The target is a cysteine peptidase inhibitor from Pseudomonadota.

Target sequence: MSDRVVTRNDQGRTITVQTGDAIVLRIEENLSTGYNWDIAAESGPVLALQHSEHVAATGGLMGCSGMRLLHFVAQAPGSQPIRLQLRRPWDPPNQAIDQFSVTVVVN

Starting nanobody, numbered sequentially along the chain: QVQLQESGGGLVQAGGSLRLSCTYSGQLSSNSILGWFRQAPGKERETVATILYSDGGTQYADAVKGRFTISRDNAKDTVYLEMNSLKPEDTAVYYCASVPIGGLGGGQVNWGQGTQVTVSS

Backbone model:
Amino acid sequence: MSDRVVTRNDQGRTITVQTGDAIVLRIEENLSTGYNWDIAAESGPVLALQHSEHVAATGGLMGCSGMRLLHFVAQAPGSQPIRLQLRRPWDPPNQAIDQFSVTVVVN
Amino acid sequence: QVQLQESGGGLVQAGGSLRLSCTYSGQLSSNSILGWFRQAPGKERETVATILYSDGGTQYADAVKGRFTISRDNAKDTVYLEMNSLKPEDTAVYYCASVPIGGLGGGQVNWGQGTQVTVSS
Repeated sequence: MSDRVVTRNDQGRTITVQTGDAIVLRIEENLSTGYNWDIAAESGPVLALQHSEHVAATGGLMGCSGMRLLHFVAQAPGSQPIRLQLRRPWDPPNQAIDQFSVTVVVN
Repeated sequence: QVQLQESGGGLVQAGGSLRLSCTYSGQLSSNSILGWFRQAPGKERETVATILYSDGGTQYADAVKGRFTISRDNAKDTVYLEMNSLKPEDTAVYYCASVPIGGLGGGQVNWGQGTQVTVSS
């Protein structure tokens, strides 16, 4: 049982993990702009999103980028994408300015 | 249920100044955006300025940079927009809003009712 860290460098890749593994996705966002990461596709039966948190930039500088941490558990064998989009809550739904995706295969 | 009340709008001559106030009630999460937005007749609503509640980080639309200042007074549960060097193009209904954004995808945006700002030439 291990933690798998997923970052921007994994964009478009397929990640293989074992049932019961934890997956932590770390991706930059700057909350002061209003742009934050959201899941573009609904969660499926293979991965369970446990929680999401924002960690402020090191040094506490105002208005700087921080990190979005998404915590998943691989709960069943299969294949499931994680798809995210960067958007502001007050924009119309189709106004994302960035996207991220990986495919997770769980054995 | 965050509720927001704007005040301070009015008629002002070009080159003049106004200060808008927005008093909010209800519980704000630590990672909330407070902001000022505006909508001119026939145009889409646009962002004017925002401030992140937790660290005070601000963002401004290019059209207002150097002329407008967003600030907050947490003791009074109030966010301000100081508008200087006003131009006729700044004429719009100005809305205060809040939204939690620390969670996944952010939360529901809470809008005020708006206050009219009219800048005459």

All structures and outcomes below are computational predictions, and none has been checked in the laboratory.

## Round 1: Asp55Pro

Asp55, in the binder's CDR2, rests against target Met62 and hydrogen-bonds to the backbone of Gly63. Proline here is disfavored by the calculation, so the starting design remains the running best. Pro55 holds no steady contact, and binder residues 31, 101 and 102 also lose interactions. The missing hydrogen bond and proline's backbone restriction may both contribute.

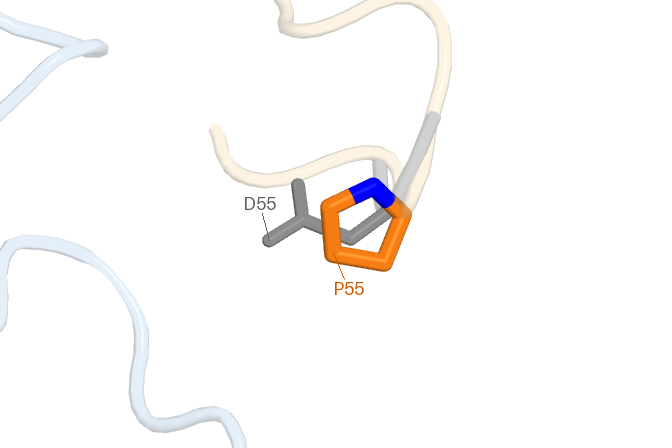
Asp55Pro is overlaid with the old side chain in gray and the new in orange; target residues, blue in these close-ups, are too distant to appear here. Throughout, dashed lines are the polar contacts of just the one model drawn; the discussion ignores those that don't recur across predictions.

## Round 2: Leu104Ile

In CDR3, Leu104 lies against target Asp38, Ile39 and Leu70. Its isomer isoleucine underperforms in silico and is dropped. Ile104 meets a different patch, target Leu49, His51 and Ser52, suggesting that branching nearer the backbone shifts the loop into a less suitable position.

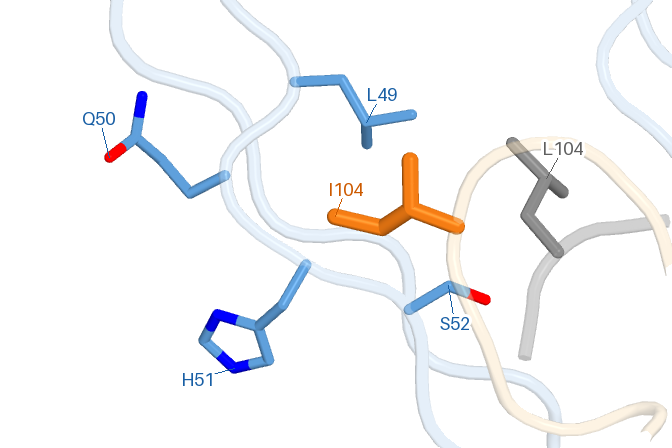
Leu104Ile is shown as an overlay beside target Leu49, Gln50, His51 and Ser52.

## Round 3: Gly103Ala

Gly103 of CDR3 only grazes target Arg68. The alanine variant is inferior by the score, and glycine stays. Ala103 finds no lasting partner, so its methyl group may restrict the loop while offering nothing in return.

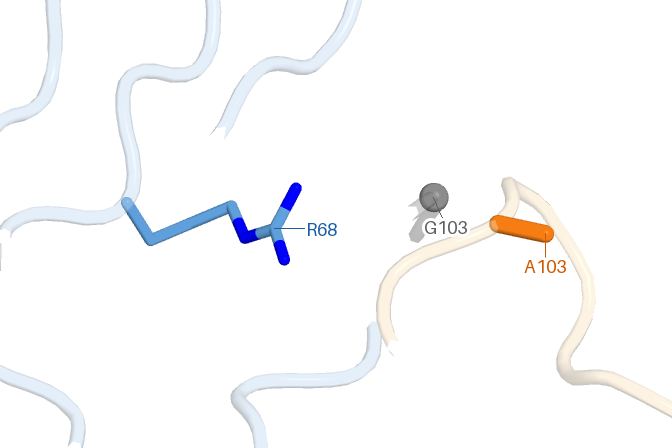
Gly103Ala appears with target Arg68.

## Round 4: Gly102Thr

The neighboring Gly102 hydrogen-bonds through its backbone to target Arg68. Threonine outperforms it in silico, and this variant becomes the running best. The Arg68 bond persists, while the backbone of binder Gly103 gains hydrogen bonds to target Asn36 and the backbone of Ile39. Threonine probably acts indirectly, its branched side chain biasing the loop toward a shape that pairs with the target.

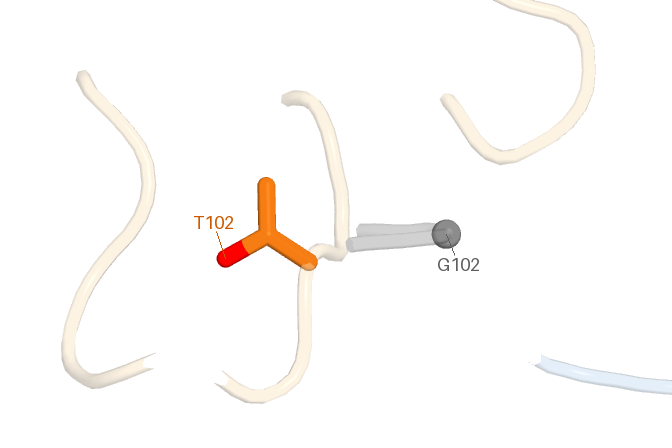
Gly102Thr is overlaid, with no target residue near enough to draw.

## Round 5: Gly103Ile

Binder Gly103 now bonds to target Asn36 and Ile39. Isoleucine in its place is strongly disfavored by the calculation and is discarded. No reliable bound arrangement emerges, so new contacts cannot be assigned. A bulky side chain plausibly prevents the close backbone approach that glycine allows.

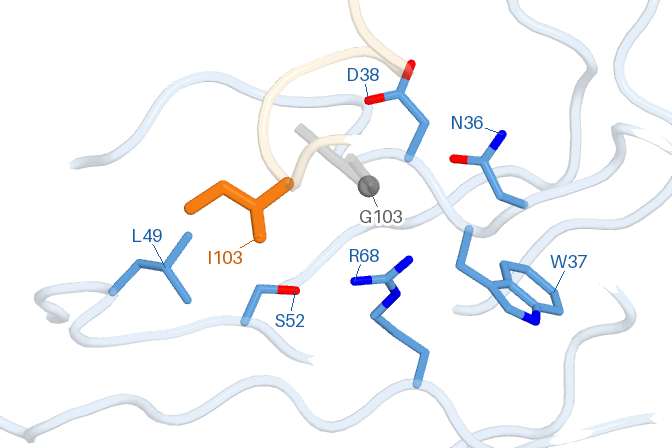
Gly103Ile is drawn among target Asn36, Trp37, Asp38, Leu49, Ser52 and Arg68.

## Round 6: Gly103Ala

Alanine again replaces binder Gly103, this time with Thr102 present and the bonds to target Asn36 and Ile39 in place. The substitution is expected to hurt and is not kept. Both bonds vanish, leaving only glancing contacts. Binder Gly106 picks up backbone bonds to target Asn36 and Asp38, but binder Ile33, Asp55 and Ile101 each lose an interaction. Even one methyl group appears enough to rearrange the loop.

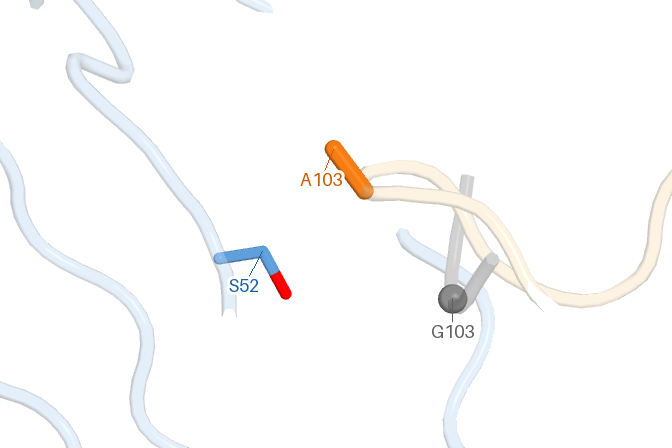
Gly103Ala is overlaid next to target Ser52.

## Round 7: Gly106Gln

Farther along CDR3, Gly106 has no stable contact with the target. Glutamine leaves the score essentially level, and the running best stands. Gln106 also lacks a steady partner, consistent with a flexible polar side chain sitting in solvent.

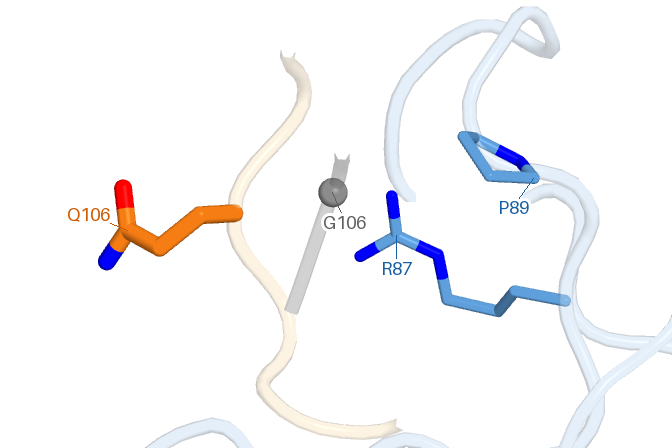
Gly106Gln is shown near target Arg87 and Pro89.

## Round 8: Gly106Tyr

The same unengaged Gly106 now becomes tyrosine. By the score this design is inferior, so glycine remains. Tyr106 merely brushes target Asp38 and Arg87, while binder Leu104 loses its contact with target Ser52. The rigid ring may disturb the loop in a way that flexible glutamine does not.

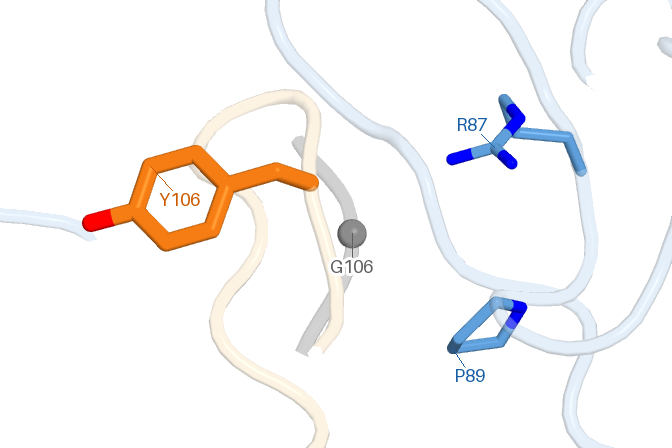
Gly106Tyr appears alongside target Arg87 and Pro89.

## Round 9: Gly56Phe

Gly56 in CDR2 lightly touches target Met62. The calculation disfavors phenylalanine, which is set aside. Although aromatic rings often pack well against methionine, Phe56 makes no consistent target contact. The cost may come from exposing a hydrophobic ring or from losing glycine's backbone freedom.

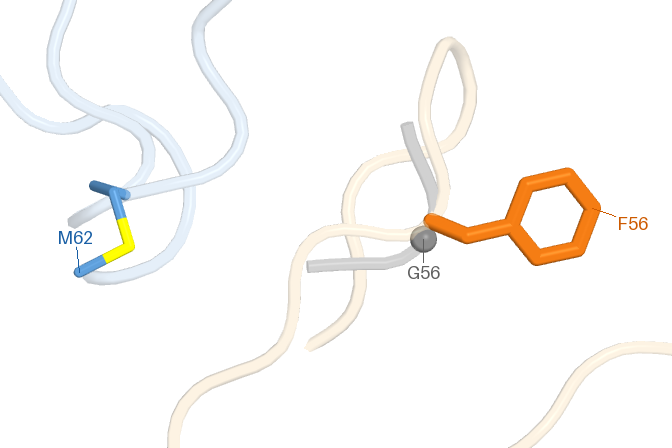
Gly56Phe is drawn with target Met62.

## Round 10: Leu104His

In the running best, Leu104 sits against target Ser52. Histidine underperforms in silico, and leucine is retained. His104 skims target Asp38, Ile39, Glu42, Leu49 and Ser52 without settling on any, and binder Gln59 loses its packing against target Ser32. Together with the isoleucine result, this suggests that leucine's particular shape suits the loop.

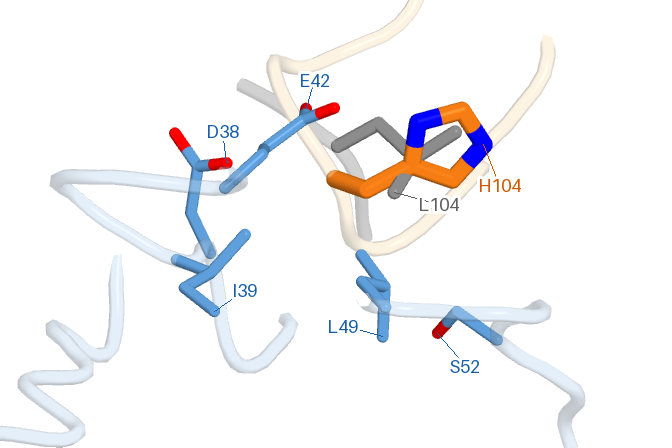
Leu104His is shown among target Asp38, Ile39, Glu42, Leu49 and Ser52.

## Round 11: Gly105Tyr

Gly105 of CDR3 makes only faint contact with target Asp38. Tyrosine is expected neither to help nor to hurt, and is not adopted. Yet Tyr105 lies against target Asp38, Ala40 and Arg87 and forms a main-chain hydrogen bond with Ile39. These added contacts do not explain the level result; a cost in desolvating charged residues may offset them.

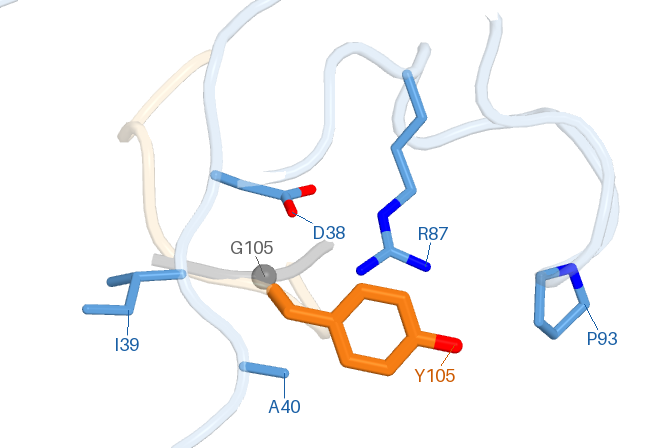
Gly105Tyr appears with target Asp38, Ile39, Ala40, Arg87 and Pro93.

## Round 12: Gln59Thr

Gln59 in CDR2 touches target Ser32 and Thr33 and hydrogen-bonds to the serine. The calculation rates threonine about equally, so glutamine stays. Thr59 still touches Thr33 and bonds to the backbone of Ser32, so the shorter polar residue apparently does much the same job.

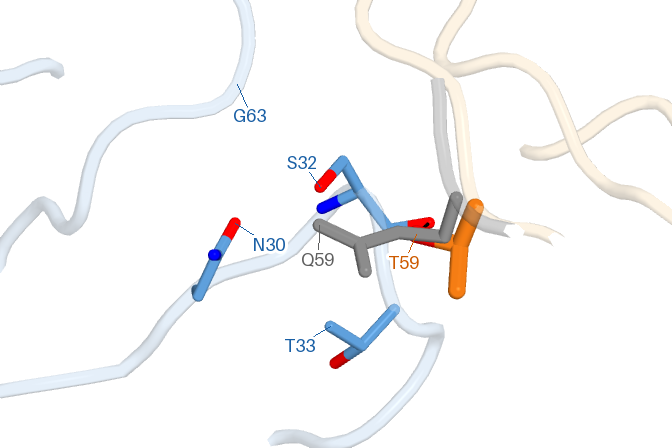
Gln59Thr is drawn beside target Asn30, Ser32, Thr33 and Gly63.

## Round 13: Thr102Gln

Binder Thr102 engages target Arg68 through its backbone. Glutamine proves inferior by the score, leaving threonine in place. The Arg68 bond survives and binder Leu104 gains contact with target Leu49, but binder Gly103 loses its bond to target Ile39, and binder Gln59 its packing on target Ser32. This supports the inference that threonine's branching helps position the next residue.

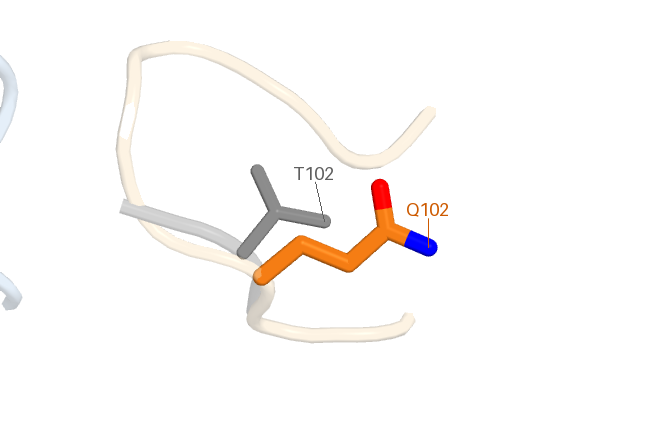
Thr102Gln is shown with no target residue in drawing range.

## Round 14: Gly103Ser

Serine replaces binder Gly103, whose backbone bonds to target Asn36 and Ile39. The variant underperforms in silico and is dropped. Ser103 bonds through its backbone to target Ser52 instead, and binder Gly106 takes up Asn36. Binder Thr102 loses its bond to target Arg68, and binder Ile33 and Ile101 lose some packing. Since polar and nonpolar replacements both fare poorly, the likely requirement is glycine's small size or flexibility.

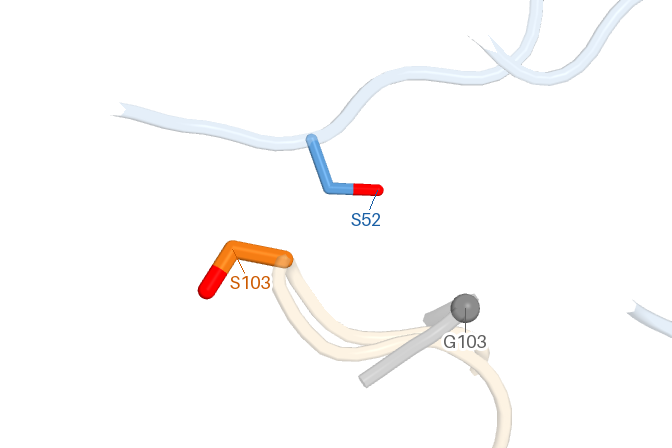
Gly103Ser is overlaid near target Ser52.

## Round 15: Ile101Leu

Ile101 in CDR3 nestles against target Leu31, Asn36 and Pro89. Leucine is favored by the calculation and joins Thr102 in the running best. Leu101 keeps those partners, reaches target Gly34 and adds a backbone bond to Arg68, while binder Thr102 gains one to target Ser52. Moving the branch outward seems to improve the fit enough to outweigh the contacts that binder Thr50 and Gln59 lose with target Ser32.

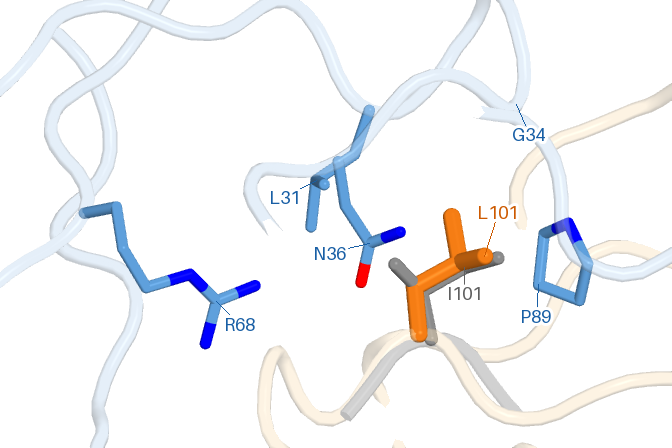
Ile101Leu is shown amid target Leu31, Gly34, Asn36, Arg68 and Pro89.

## Round 16: Ile33Met

Ile33 of CDR1 contacts target Ser32, Gly34 and Trp90. Methionine is far inferior by the score, and isoleucine stays. Met33 retains only Trp90. Binder Thr50 loses its packing on that tryptophan, although it and Gln59 regain contacts with Ser32. Compact, branched isoleucine probably bridges this surface in a way that a long, flexible chain cannot.

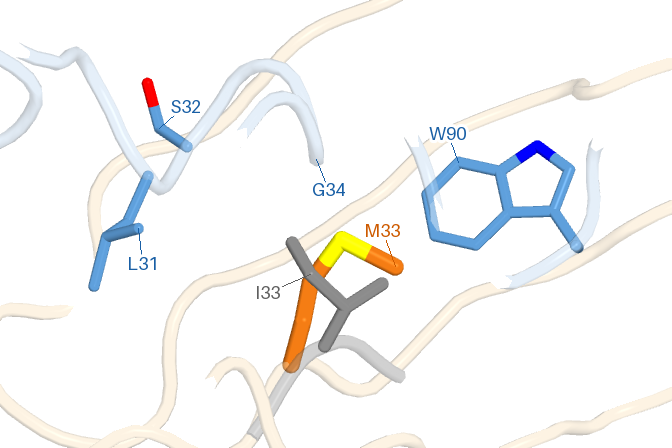
Ile33Met appears with target Leu31, Ser32, Gly34 and Trp90.

## Round 17: Val99Thr

Val99, near the start of CDR3, leans on target Pro89 and Trp90. Threonine performs about the same in silico and is not carried forward. Thr99 keeps both contacts, presumably because it closely matches valine's shape. Elsewhere, gains at target Ser32 accompany losses at Leu31 and Gly34.

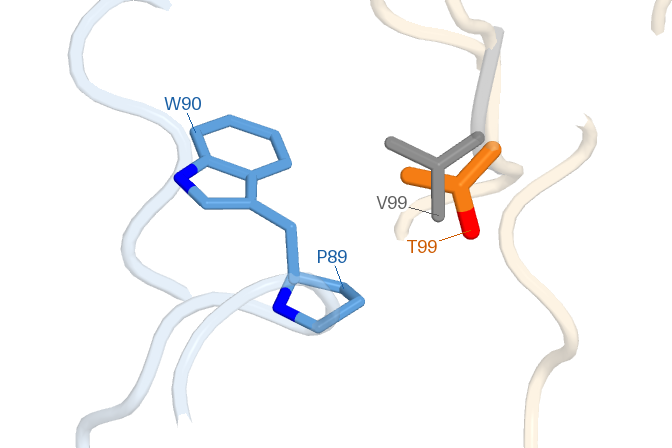
Val99Thr is drawn against target Pro89 and Trp90.

## Round 18: Gly105Arg

Binder Gly105 now makes a backbone hydrogen bond to target Asp38. Arginine is expected to help, and it enters the running best. Arg105 stretches along target Asp38, Ile39, Ala40 and Arg87, forming a salt bridge with Asp38 and a hydrogen bond to Gln85. Tyrosine covers similar ground without benefit, so these polar interactions probably make the difference, despite the nearby positive charge of Arg87 and the loss of binder Leu104's contact with target Ser52.

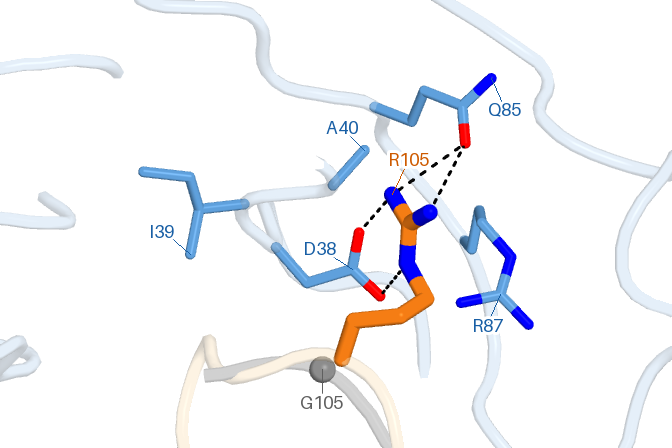
Gly105Arg is shown with target Asp38, Ile39, Ala40, Gln85 and Arg87.

## The resulting design

The best design overall carries Ile101Leu + Gly102Thr + Gly105Arg, all in CDR3. It is far superior to the start by the score, and its interface is predicted with confidence.

Final sequence: QVQLQESGGGLVQAGGSLRLSCTYSGQLSSNSILGWFRQAPGKERETVATILYSDGGTQYADAVKGRFTISRDNAKDTVYLEMNSLKPEDTAVYYCASVPLTGLRGGQVNWGQGTQVTVSS

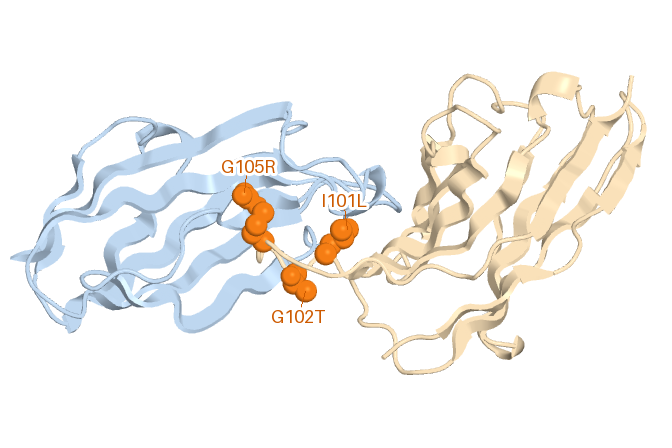
The final complex shows the target in pale blue and the binder in pale orange, with the substituted side chains as orange spheres.

## What this target wants from a binder

The predictions favor a largely hydrophobic cradle for target Trp90, built from binder Ile33, Phe37, Thr50, Val99 and Val109, with a hydrogen bond from Thr47. Both valines also cover target Pro89, and Leu101 spans from that proline to target Leu31. Shape appears to matter more than hydrophobicity alone: isoleucine is much preferred to methionine at 33, leucine is preferred to isoleucine at 101, and threonine can stand in for valine at 99.

Along the target strand from Asn36 to Ile39 and at nearby Arg68, the calculation favors hydrogen bonds from the CDR3 backbone, with threonine at 102 and glycine at 103. At 105 it favors a long, positive side chain that reaches target Asp38 and Gln85. In CDR2, Asp55 supplies a hydrogen bond to target Gly63, and position 59 accepts either glutamine or threonine.

The models argue against adding a side chain at binder position 103, especially a bulky one. They also disfavor proline at 55, aromatic rings at 56 and 106, glutamine at 102, and isoleucine or histidine at 104. Added bulk is expected to help only where it supports the loop's shape or meets a complementary group on the target.